User: The target is MinC from Bacillota, a protein that helps position bacterial cell division. How does my 86-residue starting minibinder sit on it?

Target: MTRETVNNSSSTKPSVDSGFPIELEGLVDDNTILVQRTLRSGQSICHDGNVVVMGDVNPGAEIVAAGNIIVMGALRGVVHAGAQGDNDALVLAFRLRPTQLRIANHITRPPEEEESDPDYPEVARIKNDVVTIETFNAQMK

Starting binder: DIAEEYERFLDELERRAGVRDREDARLFRLARILHRAIVRIRRQNGALSPEERRERVRKLDLAIAFVLSDVLGEPPGSLPPRFWAQ

Modelled complex:
Amino acid sequence: MTRETVNNSSSTKPSVDSGFPIELEGLVDDNTILVQRTLRSGQSICHDGNVVVMGDVNPGAEIVAAGNIIVMGALRGVVHAGAQGDNDALVLAFRLRPTQLRIANHITRPPEEEESDPDYPEVARIKNDVVTIETFNAQMK
Amino acid sequence: DIAEEYERFLDELERRAGVRDREDARLFRLARILHRAIVRIRRQNGALSPEERRERVRKLDLAIAFVLSDVLGEPPGSLPPRFWAQ
Repeated sequence: MTRETVNNSSSTKPSVDSGFPIELEGLVDDNTILVQRTLRSGQSICHDGNVVVMGDVNPGAEIVAAGNIIVMGALRGVVHAGAQGDNDALVLAFRLRPTQLRIANHITRPPEEEESDPDYPEVARIKNDVVTIETFNAQMK
Repeated sequence: DIAEEYERFLDELERRAGVRDREDARLFRLARILHRAIVRIRRQNGALSPEERRERVRKLDLAIAFVLSDVLGEPPGSLPPRFWAQ
């Protein structure tokens, strides 16, 4: 009963399953991990907070975050934001082309058609119970 | 300290917008997360070339401008230049 909570647990650190040259800067405030490299096939991150990737997330890579996922490049892997039920979690990427995108318990798979991106970020979030993807238009409104 | 000053700027914008909506509060939090990433990157030494560091900061600044423009309903050009031109 109490045993499982016994938390193996001094691993408050995020887990990154790459084994090797990981330039994790550690936590940024608000329980956010800054990952300063591209995630490649077979690599994964599981974090009990927000994840910011300065690089791409390639096919075959995976991120599971209790909070938001922010990718400052092309997101092509599998991502799960709000993984503990946070419906307000966001996924932001400069090219949002995930293999699979999930926010809380809502899954979407974007069409496979390649629409060439502008240089502006795209945001996925739940609106009206649906994962909605929007691109910021830099036209000065 | 520049980092603290920008945090206060974000706090003031959030107050001024009269945030009562959880979605808006989330977007302001996202902006803070992005700002703190910029601070971390600027304080790092040597692993990145100066050009690569500038590009990362530029992308983060652009994302902040996008987020704040969306939540405030104002075009990015109407925000103070210092805000995203760091």

Model: All structures and outcomes here are computed predictions, not measurements. The binder docks through its second and third helices. On helix 2, Leu30 rests against target Ile70 and Leu90, while Arg26 and Arg36 pair with target aspartates. On helix 3, Leu60 covers target Met54 and Met72, Phe66 meets target Pro121 and Phe136, and Asp70 forms a salt bridge with target Arg125. Each candidate is compared with the parent sequence, the best binder up to that point.

User: What happens with Leu27 to Asp and Arg40 to Pro?

Model: The modelled interaction gets weaker. Both mutations lie in helix 2. Pro40 loses arginine's hydrogen bond to the backbone of target Glu25, and Asp27 gives up a faint contact with target Leu90. Proline may also strain the helix.

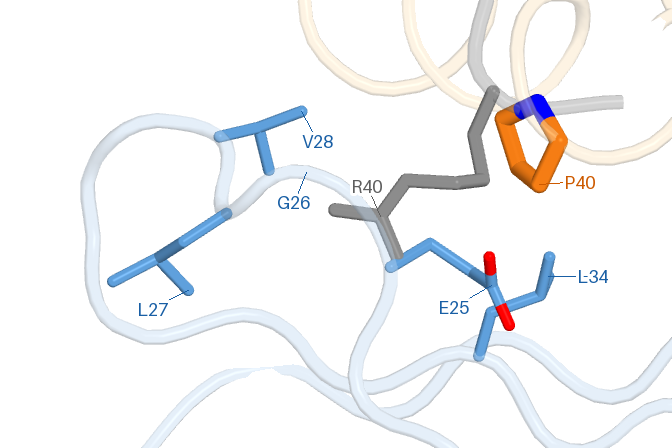
Arg40 to Pro, with the old side chain gray, the new one orange, and target residues including Glu25 and Leu34 blue. Each close-up shows one of several predicted models, with close polar atoms joined by dashes; only those that persist from model to model count as bonds in the text.

User: And Ala37 to Pro with Leu60 to Phe?

Model: The predicted effect is strongly negative. Phe60 still lies against target Met54 and Met72, but binder Gln44 and Arg56 lose their hydrogen bonds to target Gln36. Either a proline within helix 2 or the bulkier ring could disturb the fit.

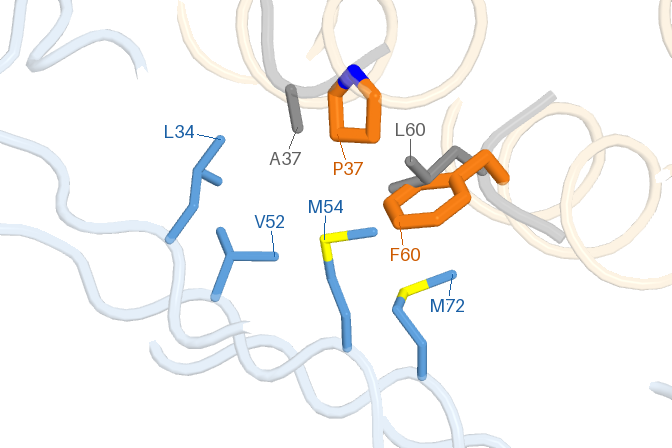
Leu60 to Phe and Ala37 to Pro, beside target Leu34, Met54 and Met72.

User: What about Ile33 to Ser and Gln44 to Tyr?

Model: The prediction is about the same. Ser33 keeps its contact with target Thr32 and adds a hydrogen bond to target Asp29. In the loop, Tyr44 loses the bond to target Gln36, but binder Asn45 takes it over, which may compensate.

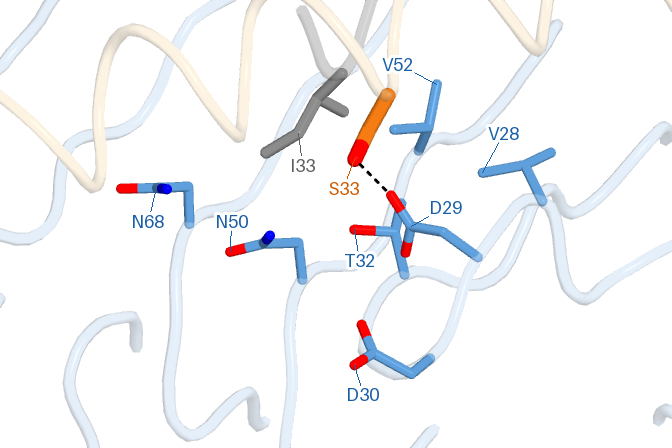
Ile33 to Ser, near target Asp29 and Thr32.

User: How do Leu60 to Arg and Ala63 to Thr fare?

Model: The modelled interaction gets much weaker, and the binder cannot be placed reliably. In the parent sequence, both helix 3 positions face a nonpolar surface around target Met72. Burying a charge or a hydroxyl there is plausibly costly.

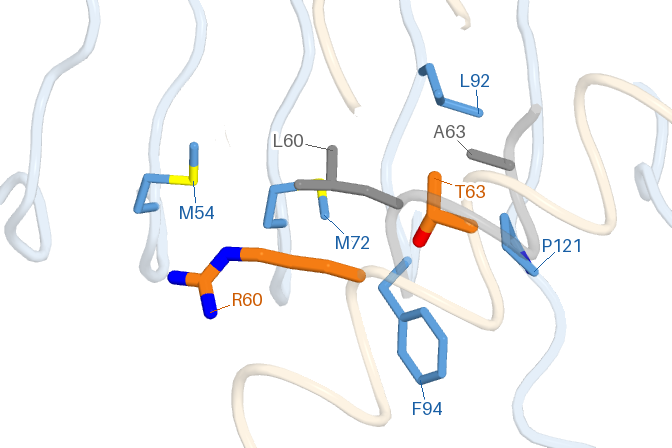
Ala63 to Thr and Leu60 to Arg, with target Met54, Met72 and Leu92.

User: Ile33 to Asn together with Leu34 to Lys?

Model: This has a large negative predicted effect, leaving no dependable docking arrangement. The original side chains touch target Thr32 and, lightly, target Ile70. Since a polar serine is tolerated at 33, lysine beside nonpolar surface is the likelier cause, though it is not tested alone.

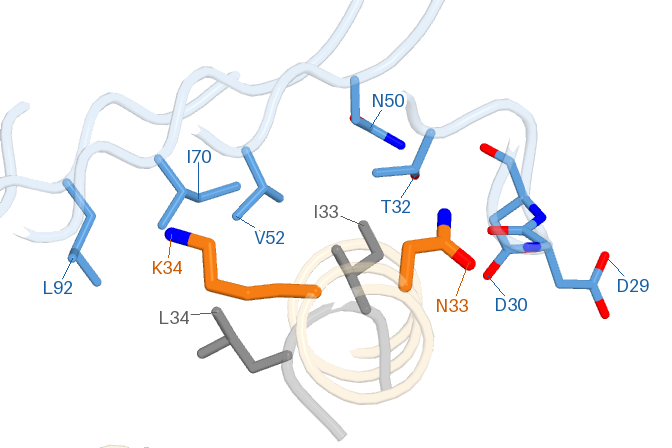
Leu34 to Lys and Ile33 to Asn, laid onto the earlier design's pose near target Thr32 and Ile70.

User: What do Ala47 to Arg and Leu62 to Phe do?

Model: They leave the modelled interaction essentially unchanged. Loop residue Arg47 gains a salt bridge to target Glu25, and Phe62 extends from target Phe94 to target Tyr120 and Pro121. Extra contacts do not guarantee improvement, and the starting binder remains the parent sequence.

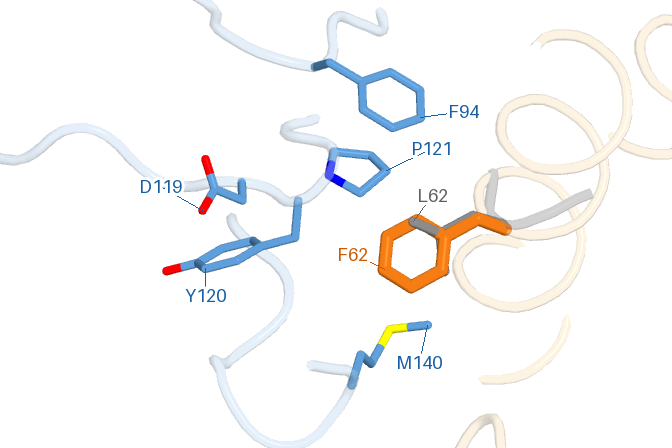
Leu62 to Phe, beside target Phe94, Tyr120 and Pro121.

User: How about Leu30 to Ile and Phe66 to Tyr?

Model: The modelled interaction gets stronger, and both mutations enter the parent sequence. Ile30 keeps target Ile70 and Leu90 and adds target Asn68. Tyr66 retains the old ring's partners while reaching target Tyr120 and Asn137. Both seem to preserve a nonpolar fit while extending its edge, but their contributions cannot be separated.

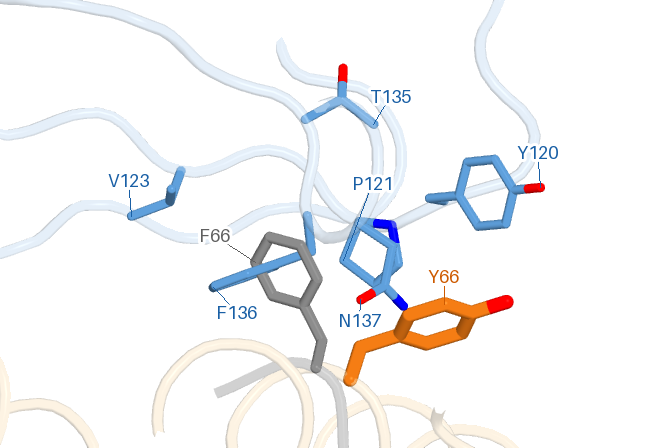
Phe66 to Tyr, among target Tyr120, Pro121, Phe136 and Asn137.

User: And Ile30 to Met with Ala63 to Val?

Model: The predicted effect is negative. Met30 trades target Asn68 and Leu90 for target Asn50, while Val63 adds target Met72 and Leu92. The loss at 30 may outweigh that gain, or valine, which branches close to the backbone, may suit helix 3 poorly.

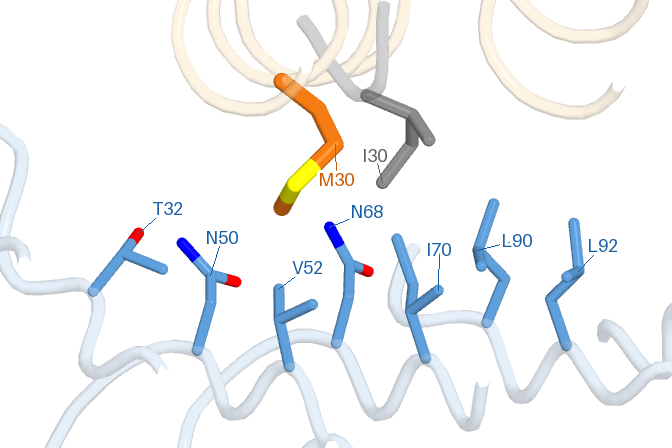
Ile30 to Met, with target Asn50, Asn68, Ile70 and Leu90.

User: What comes of Leu34 to Phe and Glu74 to Asn?

Model: A much weaker modelled interaction. Phe34 still meets target Ile70, but the binder shifts and its Ile41 leaves target Met54. Loop residue Asn74 only grazes target Lys141, so crowding by the ring is a reasonable, unproven explanation.

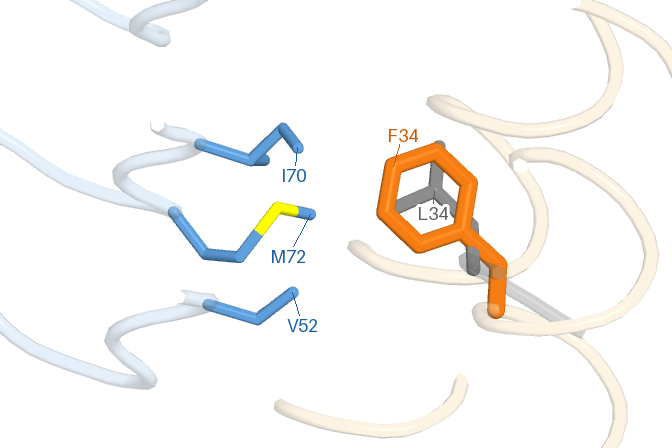
Binder Leu34 to Phe, facing target Val52, Ile70 and Met72.

User: Arg22 to Ile and Glu74 to Ser?

Model: Here the predicted effect is negative. Ile22, on helix 2, cannot keep arginine's salt bridge with target Asp88. The binder moves, and its Arg36 loses the bridge to target Asp29. Position 74 has no lasting contact either way, which suggests the lost charge pairs matter.

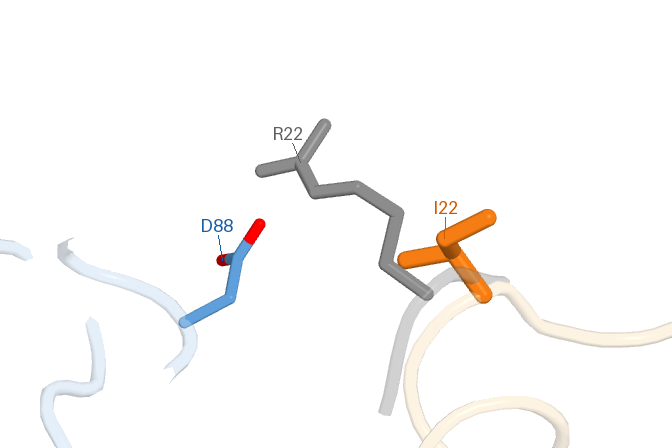
Arg22 to Ile, near target Asp88.

User: What about Ile41 to Ala and Asp70 to Asn?

Model: The modelled interaction becomes far weaker. The short Ala41 no longer reaches target Met54, and neutral Asn70 loses the salt bridge with target Arg125. Each binding helix gives up a contact, and either loss could be responsible.

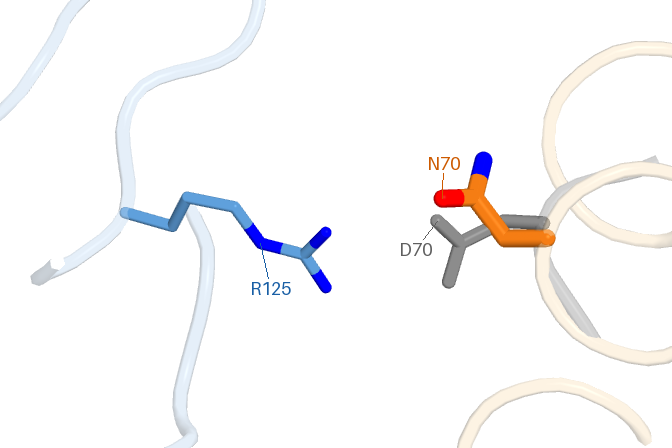
Asp70 to Asn by target Arg125, with the old binder laid onto the new pose.

User: How do Arg56 to Gln and Ala63 to Met fare?

Model: The predicted effect is positive, so this candidate becomes the parent sequence. On helix 3, Gln56 preserves the hydrogen bond to target Gln36. Where Ala63 meets only target Phe94, Met63 also reaches target Met72, Leu92, Ala93 and Pro121. Its flexible, unbranched chain may fill this hollow in a way valine and threonine cannot, although Gln56 could share the credit.

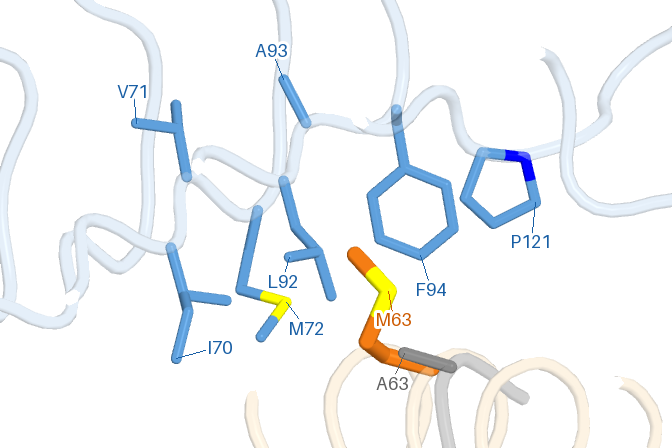
Ala63 to Met, among target Met72, Leu92, Ala93, Phe94 and Pro121.

User: And Ala37 to Thr with Lys59 to Arg?

Model: The predicted effect is neutral. Thr37 rests on target Leu34 as alanine does. On helix 3, Arg59 keeps lysine's hydrogen bond to the backbone of target Met72 and adds contact with target Phe94, without evident benefit.

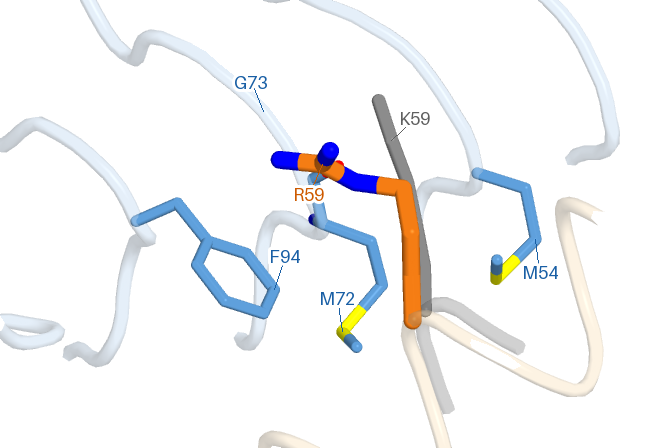
Lys59 to Arg, beside target Met72 and Phe94.

User: What do Leu48 to Ile and Ala85 to Leu do?

Model: The modelled interaction holds steady. Both are loop positions. Ile48 loosens contact with target Leu24 and Gln36, apparently at little cost, and residue 85 has no stable target partner in either form.

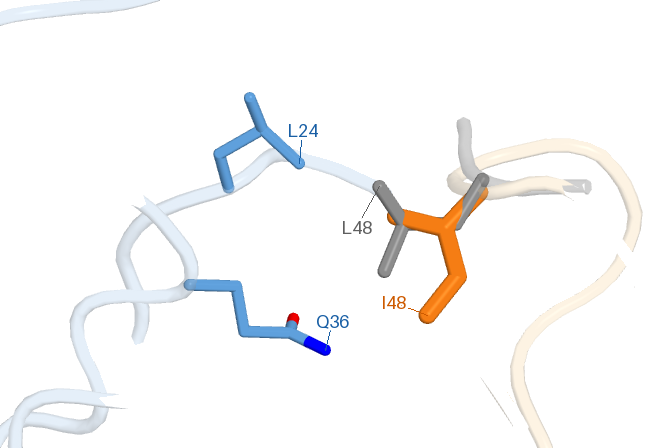
Leu48 to Ile, near target Leu24 and Gln36.

User: Lys59 to Arg with Ser78 to Arg?

Model: There is little predicted change. Arg59 makes the same backbone bond to target Met72 as lysine, and loop position 78 finds no consistent contact before or after.

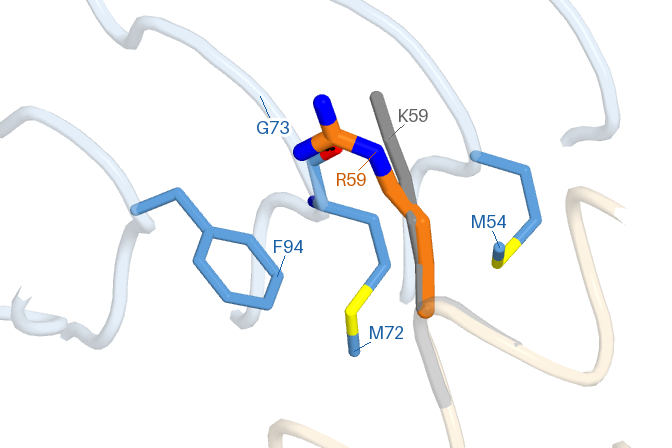
Lys59 to Arg, with target Met54, Met72 and Gly73.

User: What if Leu48 to Ile is paired with Lys59 to Arg?

Model: The modelled interaction stays about level. Ile48 again only brushes its target partners and Arg59 keeps the backbone bond, so the pairing reveals no advantage.

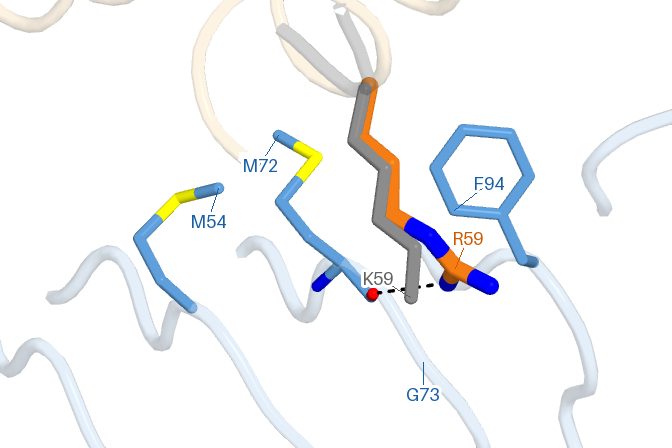
Lys59 to Arg, near target Met72, Gly73 and Phe94.

User: And Lys59 to Arg with Leu62 to Ile?

Model: The predicted effect is negligible, and the parent sequence stays. Ile62 leans on target Phe94 as leucine does, while Arg59 also touches that ring and retains its hydrogen bond. Similar chemistry appears to do the same job.

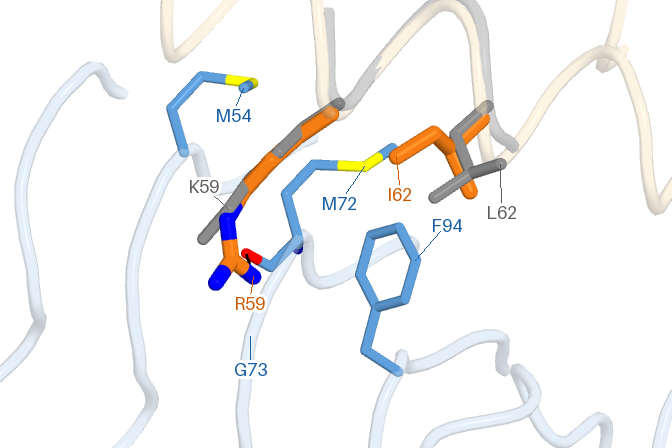
Lys59 to Arg and Leu62 to Ile, beside target Met72 and Phe94.

User: Which design is best overall?

Model: The one carrying Leu30 to Ile, Arg56 to Gln, Ala63 to Met and Phe66 to Tyr. Its modelled interaction is much stronger than the starting binder's, and its interface is predicted with confidence.

Its sequence: DIAEEYERFLDELERRAGVRDREDARLFRIARILHRAIVRIRRQNGALSPEERREQVRKLDLMIAYVLSDVLGEPPGSLPPRFWAQ

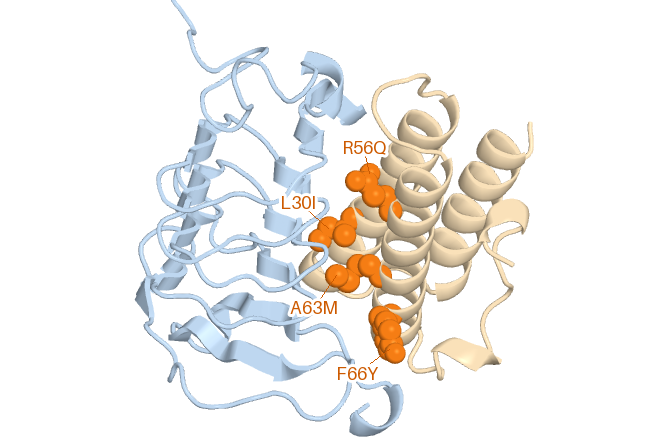
The final complex, with the target pale blue, the binder pale orange, and side chains that differ from the start as orange spheres.

User: So what does MinC want from a binder?

Model: The predictions favor a nonpolar center spanning both helices, though paired mutations leave individual roles inferred. Binder Ile30 and Leu34 cover the area around target Ile70, while binder Ile41 meets target Leu34. Binder Leu60 and the long, flexible Met63 cover target Met54, Met72, Leu92 and Phe94 between them, and an aromatic Tyr66 lies against target Pro121 and Phe136.

Around that center, they favor arginines at binder positions 22, 26, 29 and 36 facing target aspartates, hydrogen bond donors at 56 and 59, and an acid at 70 near target Arg125 and Lys141. Positions 48, 59 and 62 tolerate similar side chains. The predictions argue against prolines in helix 2, charges or bulky rings at 34 and 60, and trimming Ile41 while neutralizing Asp70.